A leucine on one of the target's helices lay at the heart of the binding site, between a glutamate-bearing helix and a charged tail. The target was a DUF971 domain-containing protein from Gammaproteobacteria, possibly a single domain of it, and the binder was a nanobody. All structures and binding effects described here were computed, and none was measured experimentally.

Target sequence: MAANGASIHISSHTGNESVITAAELREAAMDAGSKRERIDKGFIEVSENIRITEINRVGSTGVNIHFSDGHRRAIYPYAYLSNLASLSDK

Starting nanobody: EVQLVESGGGLVQTGDSLRLSCAASGSTFNILPMAWFRQAPGKQRELVARVFSKGPPHYADFAKVRFTISRDTAKQTVYLQMSSLRPEDTAVYYCAVVSGPGVYWGQGTQVTVSS

Co-folded model of the target and the binder:
């Protein structure tokens, strides 16, 4: 898995590459604050030109991703990222 | 668990328009991306378009001009408006969603475009 601020690239074991944008990742965040916002508003409000600022391992099962809007609590299990990538363009 | 039902496919002529619909049912409150894929005979399944709950849709290059995806989040229904259809658009069109840990697919709707 690789990132460049605007997106992450996910490689499958078959060699296929998928790209998930920073905006898509922010919208898909499943931390408590993001879940509450989705319940309250029906969507996640995403800043224009949002970027990924950090990616940190969380144990052996996922990553924490920080965004340029200051959101830093989002955690993405690798299985969840794989599911999101399955609907992504290469 | 989510169940998807596509509709709107059929046999049309080159230049026609069609509107596909996909309604999600079951445990729908955590559905995030909804998407349309297509698979023509002998080809790999390919993304047509996807949309999250809000924000601009994403389109494959072949779809950017002629196709429009839209979503009714309250009904958890996604639509694909196809215009200026061509024989190469002939395929089974599949609806797909991500809902929490699961990826769910519909059974597909056939679109056939005759010359």
């Amino acid at each position: 898995m690789a990132a460049n601020g605007a997106s992450i690239h996910i490689s499958s074991h078959t060699g296929n590459e998928s790209v998930i944008t920073a905006a898509e990742l922010r919208e898909a965040a499943m931390d408590a604050g993001s879940k509450r916002e989705r319940i309250d508003k029906g969507f996640i409000e995403v800043s224009e030109n949002i970027r990924i600022t950090e990616i940190n391992r969380v144990g052996s099962t996922g990553v924490n991703i920080h965004f340029s809007d200051g959101h830093r609590r989002a955690i993405y299990p690798y299985a969840y990222l794989s599911n999101l990538a399955s609907l992504s363009d290469k | 668990e989510v169940q998807l039902v596509e509709s709107g496919g059929g046999l049309v002529q080159t230049g026609d328009s069609l509107r596909l619909s996909c309604a999600a049912s079951g445990s729908t409150f955590n559905i995030l991306p909804m998407a349309w894929f297509r698979q023509a005979p002998g080809k790999q399944r390919e993304l047509v378009a996807r949309v999250f709950s809000k924000g601009p849709p994403h389109y494959a290059d072949f779809a950017k001009v002629r196709f429009t995806i839209s979503r009714d989040t309250a009904k958890q229904t996604v639509y694909l408006q196809m215009s200026s259809l061509r024989p190469e658009d002939t395929a089974v069109y599949y609806c797909a969603v991500v809902s929490g840990p699961g990826v769910y697919w519909g059974q597909g709707t056939q679109v056939t475009v005759s010359s």

Residues were numbered sequentially along each chain, without an antibody scheme. In the starting model, that leucine, target L87, was surrounded by binder P33, A35, F37, A96 and V98. From CDR2, R50 formed a salt bridge with target E24, while the backbone of S53 and K54 hydrogen-bonded to target E27. CDR3 lay along target N83. Each variant was made from the best design so far and compared with it, and all changes were in the binder.

P33→V, in CDR1, was predicted to impair binding. The proline had rested against target L84 and L87. The valine variant could not be placed reliably on the target, so its contacts offered no explanation.

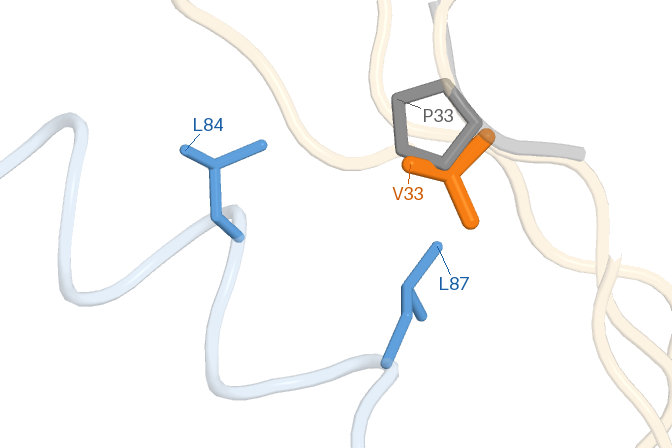
The P33→V change beside target L84 and L87, with the old side chain in gray, the new one in orange and target residues in blue. Here and below, any dashes link polar atoms that lie close in one sampled model; the description keeps to bonds found in a majority of the models.

With G55→S/V103→L, predicted affinity rose. In CDR2, the glycine had made no consistent contact, whereas serine hydrogen-bonded to target E27 through both backbone and side chain. In CDR3, the longer leucine reached target L87, where valine had met N83. A hydroxyl suits a carboxylate and a leucine suits another leucine, so either change could have helped. Both were carried forward.

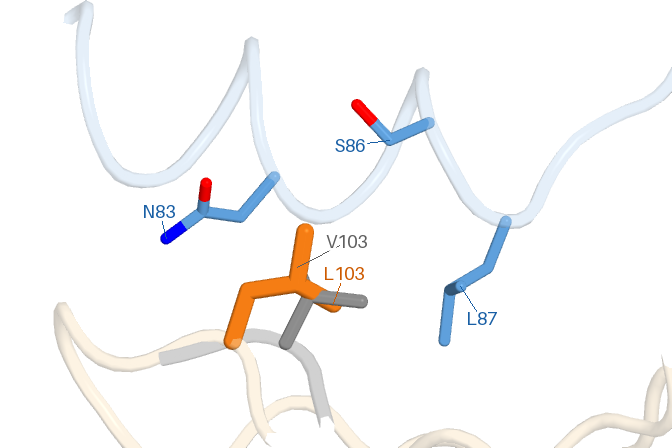
The V103→L change with target N83, S86 and L87.

G102→D, in CDR3, was expected to reduce affinity. Like the glycine, the aspartate only grazed target N83, and binder L103 and L32 lost their contacts with target L87 and E27, respectively. The added charge found no partner and may have disturbed the loop.

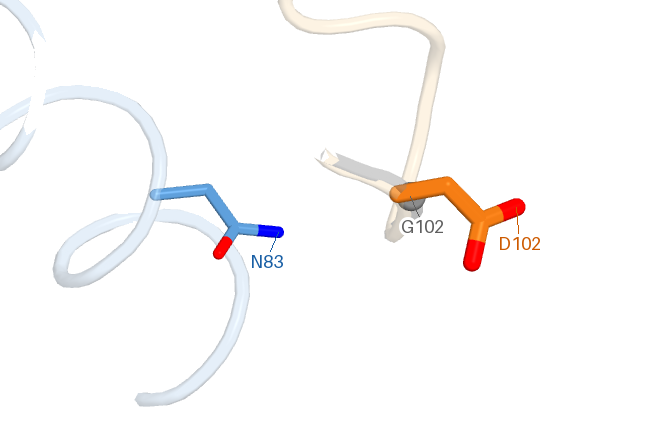
The G102→D change near target N83.

P33→V, now made alongside S55 and L103, was predicted to be tolerated, with no clear gain. Valine kept the proline's contact with target L87 but not L84, and binder L32 shifted from target E27 toward R38 and Y80. The effect of this change evidently depended on the surrounding sequence. It was not adopted at this stage.

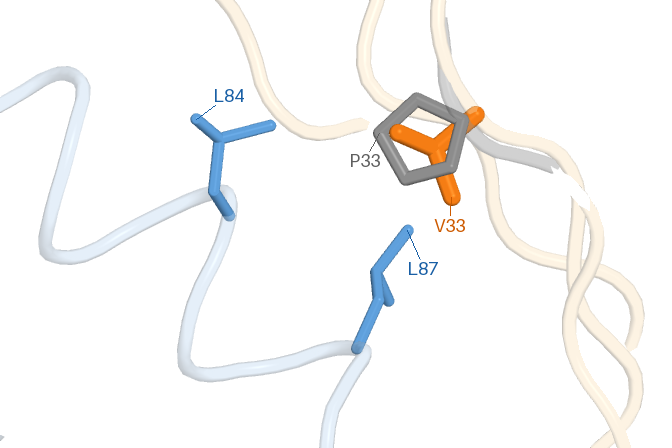
The P33→V change with target L84 and L87.

Predicted affinity fell with L32→F/A96→P. In CDR1, phenylalanine lay against target R38, giving up the leucine's contacts with E27 and A28. Proline sat closer to target L87 than alanine had, but binder A35 lost touch with that residue. The ring may have been too bulky, or the proline may have strained the base of CDR3.

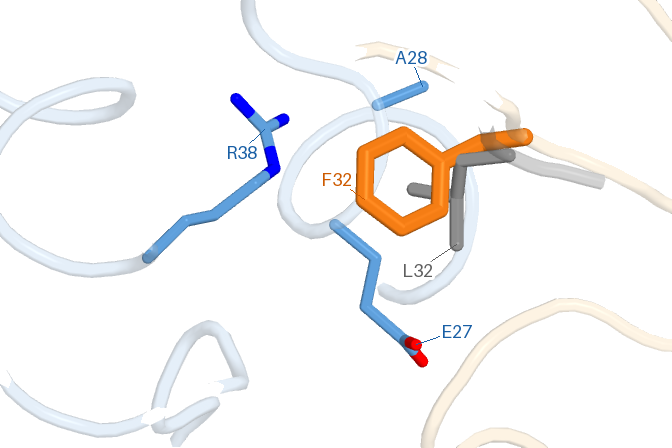
The L32→F change with target E27, A28 and R38.

P33→L/L103→F was predicted to be severely damaging. Leucine at position 33 retained target L84 but lost L87, and phenylalanine at 103 moved from target L87 to N83. Both larger side chains thus left the central leucine, suggesting that there was limited room around it.

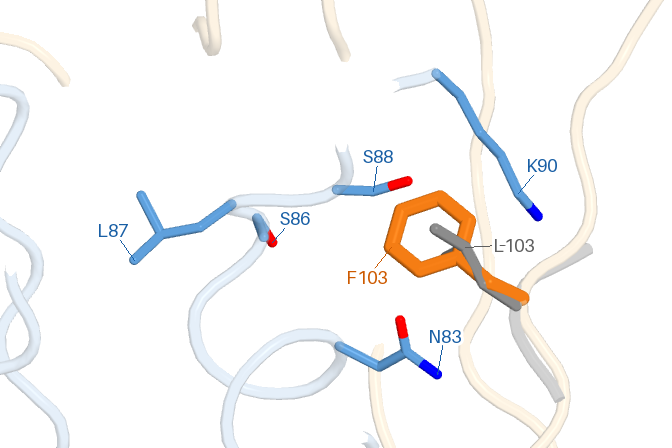
The L103→F change with target N83, S86, L87, S88 and K90.

P101→G, in CDR3, was predicted to improve binding. The proline's backbone had hydrogen-bonded to target N83, while the glycine had no stable contact in this model, and framework L47 gained one with target L87. These contacts did not readily explain the gain, although a more flexible loop may have let the binder settle better. The glycine was kept.

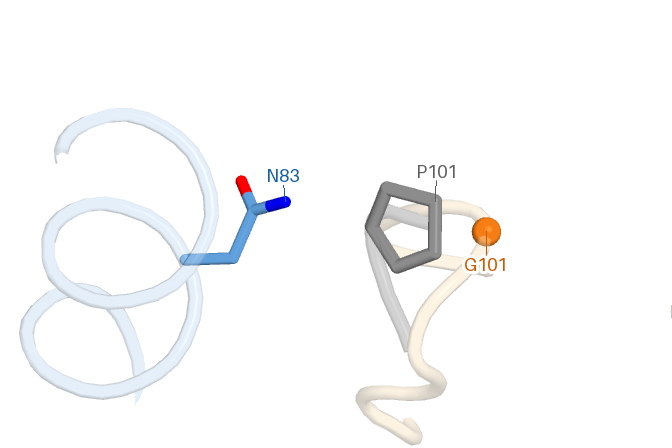
The P101→G change beside target N83.

On its own, F52→L in CDR2 caused a steep fall in predicted affinity. Phenylalanine had spanned target E24 and L84, which lie on different helices, whereas leucine reached only E24 and E27. Hydrogen bonds from binder R50 to target S88 and from binder Q44 to target K90 also disappeared. The broad aromatic ring probably filled a space that leucine could not.

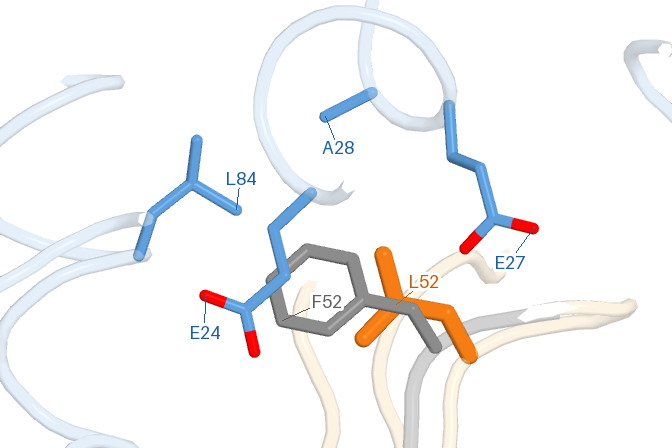
The F52→L change with target E24, E27, A28 and L84.

L32→F/R50→G/S55→T/S99→G was expected to reduce affinity. Removing the arginine eliminated its salt bridge with target E24 and its hydrogen bonds to S88 and the L87 backbone. Phenylalanine exchanged target E27, A28 and R38 for M30. Threonine preserved the hydrogen bonds to target E27 and added contact with A23 and E24, while position 99 remained peripheral. Loss of the arginine was a plausible cause, but it was not tested alone.

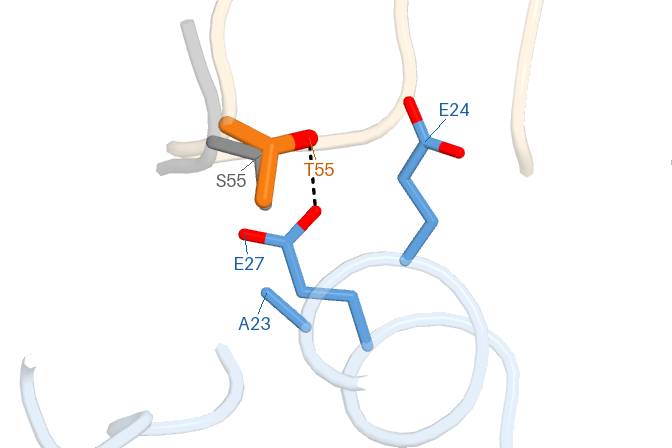
The S55→T change with target A23, E24 and E27.

L32→T/P33→V/V98→T/G100→D was predicted to be advantageous. T32 stayed against target A28 and added a hydrogen bond to Y80, which leucine could not make. In CDR3, D100 formed a salt bridge with target K35, where glycine had only brushed M30. V33 kept target L87, while T98 retained only N83 from the valine's wider contacts with Y80, N83, L84 and L87. The new polar pairings may have outweighed the lost nonpolar contact, though no single change could be credited. All four were carried forward.

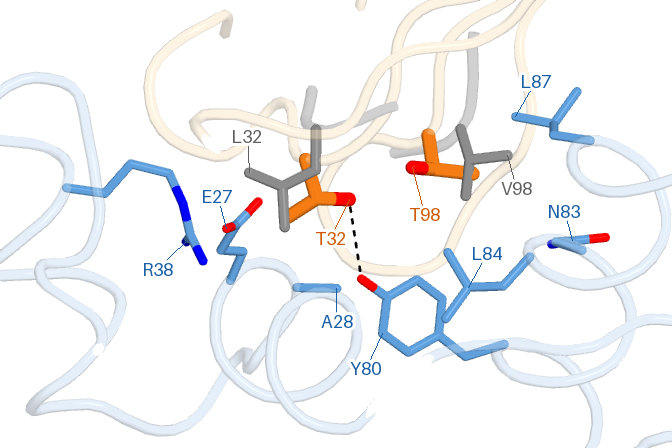
The L32→T and V98→T changes with target E27, A28, R38, Y80, N83, L84 and L87.

F29→S, in CDR1, left predicted affinity essentially unchanged. The phenylalanine had leaned on target I39, and serine made only glancing contact with R38 and I39. This hydrophobic contact appeared to contribute little, and the best design so far was retained.

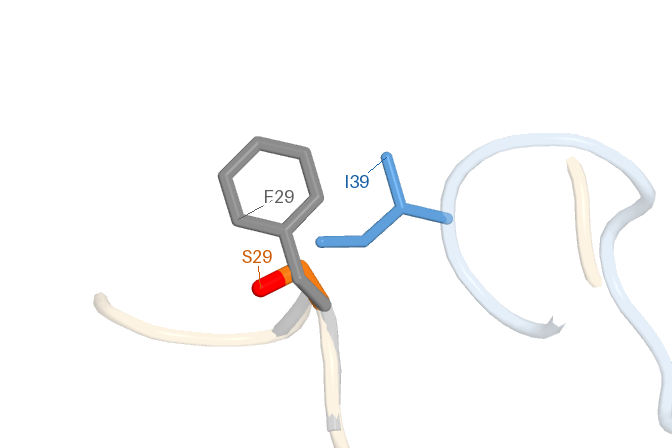
The F29→S change near target I39.

I31→F/T32→R/S53→T/T98→I was predicted to impair binding severely. Arginine at position 32 lost the hydrogen bond to target Y80 and brought a positive charge close to target R38, a likely source of repulsion. Position 31 stayed marginal, and T53 kept the backbone hydrogen bond to target E27. I98 regained target L84 and L87, but any benefit from that did not rescue the variant.

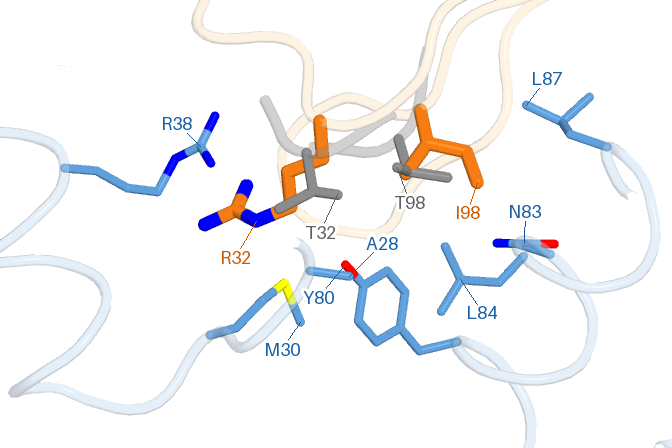
The T32→R and T98→I changes with target A28, M30, R38, Y80, N83, L84 and L87.

Predicted affinity dropped sharply with S53→R/S55→D. Both serines had hydrogen-bonded to target E27. R53 left it for target F43 and the G42 backbone, ending up near the like-charged R38. D55 kept its backbone hydrogen bond but placed a carboxylate beside that of target E27. Each change therefore introduced a possible repulsion where a small neutral residue had fitted.

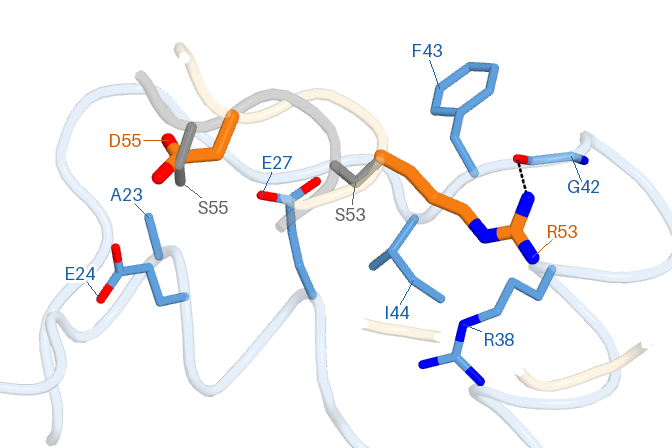
The S53→R and S55→D changes with target A23, E24, E27, R38, G42, F43 and I44.

F29→Y/I31→A/T98→Y/G102→N was also predicted to be strongly damaging. Y29 and A31 lay at the fringe near target R38, and N102 had no lasting contact. Y98 reached target Y80 as well as N83, but binder L103 lost N83, and the backbone hydrogen bond that G101 had by then formed with it was broken. The tyrosine or the asparagine may have displaced CDR3 from this helix.

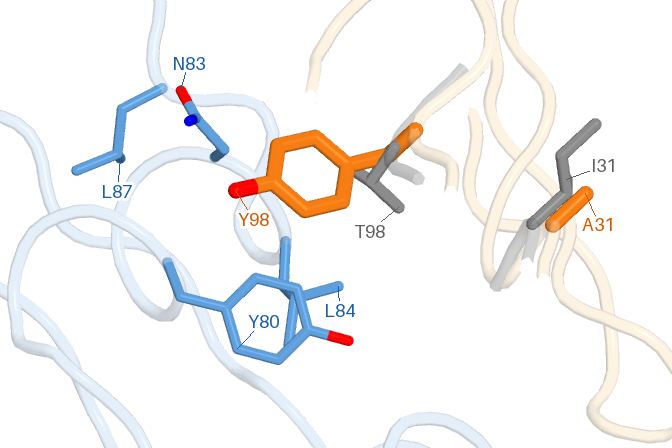
The T98→Y and I31→A changes, shown with target Y80, N83, L84 and L87.

H58→L, in CDR2, was expected to enhance affinity. Histidine had made only slight contact with target D89, whereas leucine settled against S88 and K90. Framework L47 also gained contact with target L87, S88 and K90. The two binder leucines appeared to form a nonpolar surface for the target's tail, plausibly including the aliphatic part of its lysine. This variant became the best design so far.

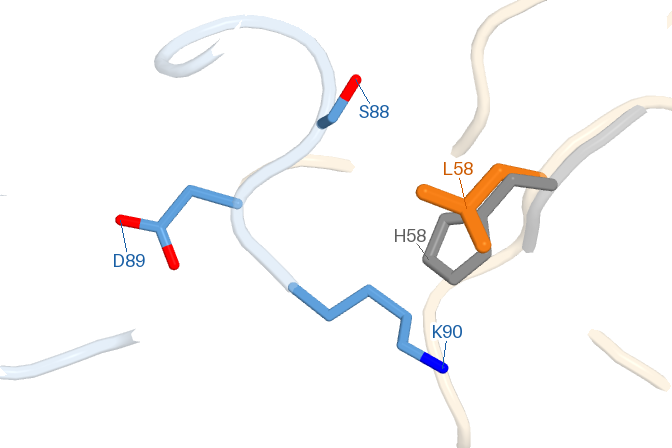
The H58→L change with target S88, D89 and K90.

F29→L was predicted to be tolerated, without benefit, and was not retained. Leucine lost the ring's contact with target I39 and found no regular partner. As with serine, the result suggested that this position mattered little.

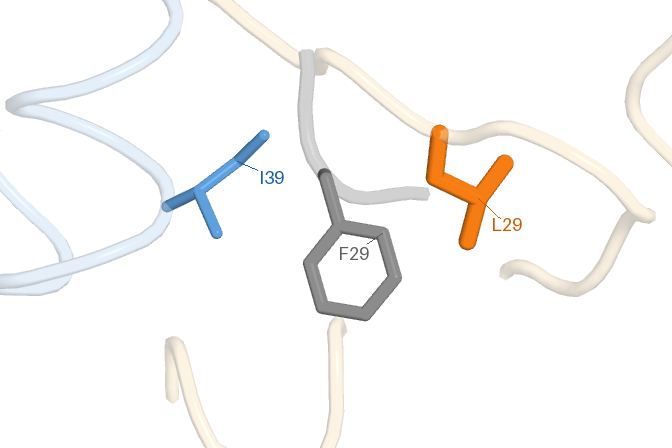
The F29→L change near target I39.

For L103→T, predicted affinity fell. Threonine still touched target L87 and hydrogen-bonded to N83, where leucine had lain against both. However, binder L47 lost contact with target L87, and binder S53 lost a hydrogen bond to target E27. The new polar bond apparently did not compensate for a smaller hydrophobic side chain.

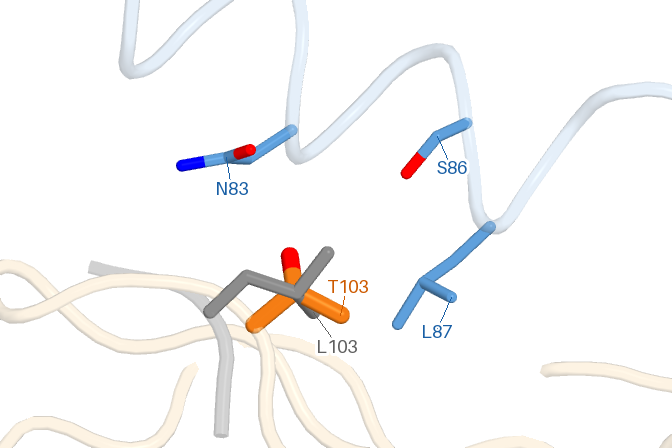
The L103→T change with target N83, S86 and L87.

S55→F was expected to reduce affinity substantially. The ring spread across target A23, E24, E27 and V46, but both the backbone and side-chain hydrogen bonds to E27 were lost. Because this change stood alone, it suggested that bonding to the glutamate was worth more here than added surface.

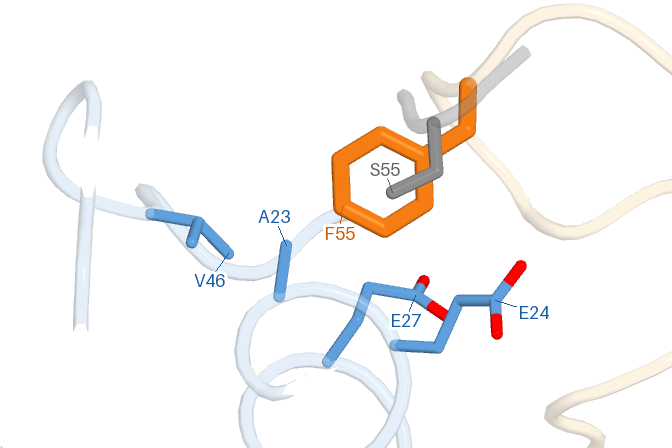
The S55→F change with target A23, E24, E27 and V46.

Y59→L/D100→W was predicted to impair binding. Position 59, in CDR2, remained barely within reach of target K90. Tryptophan covered target M30, K35, R38 and Y80 but gave up the salt bridge to K35, and binder N30 lost its contact with K35 and its hydrogen bond to R38. This basic patch seemed better served by an acid than by a large ring, although the two changes were not separated.

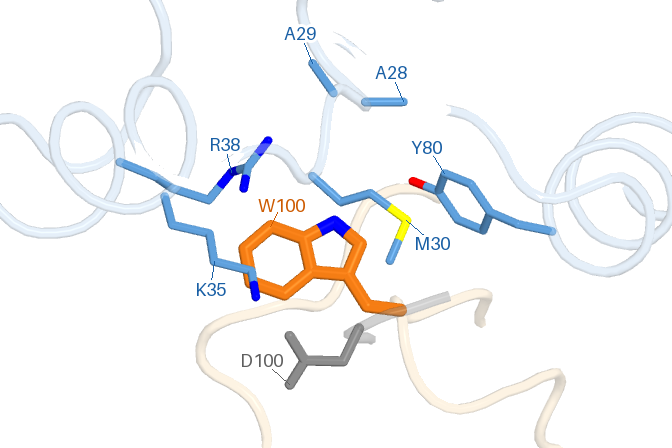
The D100→W change with target A28, A29, M30, K35, R38 and Y80.

The best design overall was the variant that introduced L58, carrying L32→T/P33→V/G55→S/H58→L/V98→T/G100→D/P101→G/V103→L relative to the start. Its predicted binding was far better than that of the starting nanobody, and its interface was modelled with confidence.

Final nanobody: EVQLVESGGGLVQTGDSLRLSCAASGSTFNITVMAWFRQAPGKQRELVARVFSKSPPLYADFAKVRFTISRDTAKQTVYLQMSSLRPEDTAVYYCAVTSDGGLYWGQGTQVTVSS

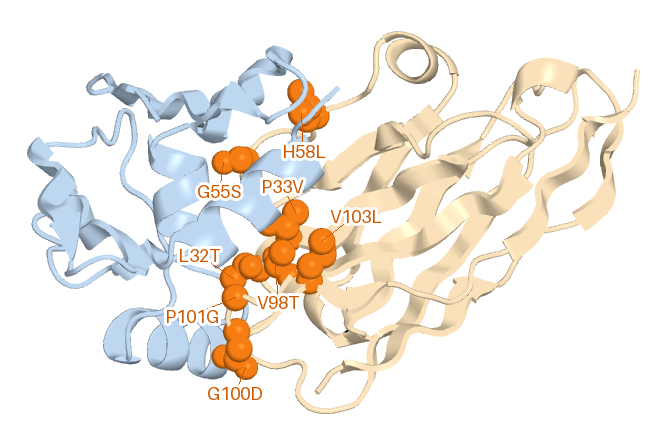
The final complex, with the target in pale blue, the binder in pale orange and side chains that differ from the start as orange spheres.

Taken together, the predictions favored a close-fitting hydrophobic surround for target L87, supplied by binder V33, F37, L47 and L103 and extended along target S88 and K90 by L58. At the acidic helix, they favored binder R50 opposite target E24, an aromatic ring at position 52, and small neutral residues at 53 and 55 that could hydrogen-bond to target E27. The best-performing combination also placed binder T32 against target Y80 and binder D100 against target K35, with a compact T98 and glycines at 101 and 102 near target N83. Binder position 29 accepted both serine and leucine.

The predictions disfavored positive charge near target R38, negative charge beside target E27, a smaller side chain at binder position 52 and a polar one at 103. Variants with aromatic rings at binder positions 32, 55, 98, 100 or 103 all fared worse, although only at 55 was the ring tested alone. Preserving polar pairings and a snug fit around target L87 was generally favored over adding bulk.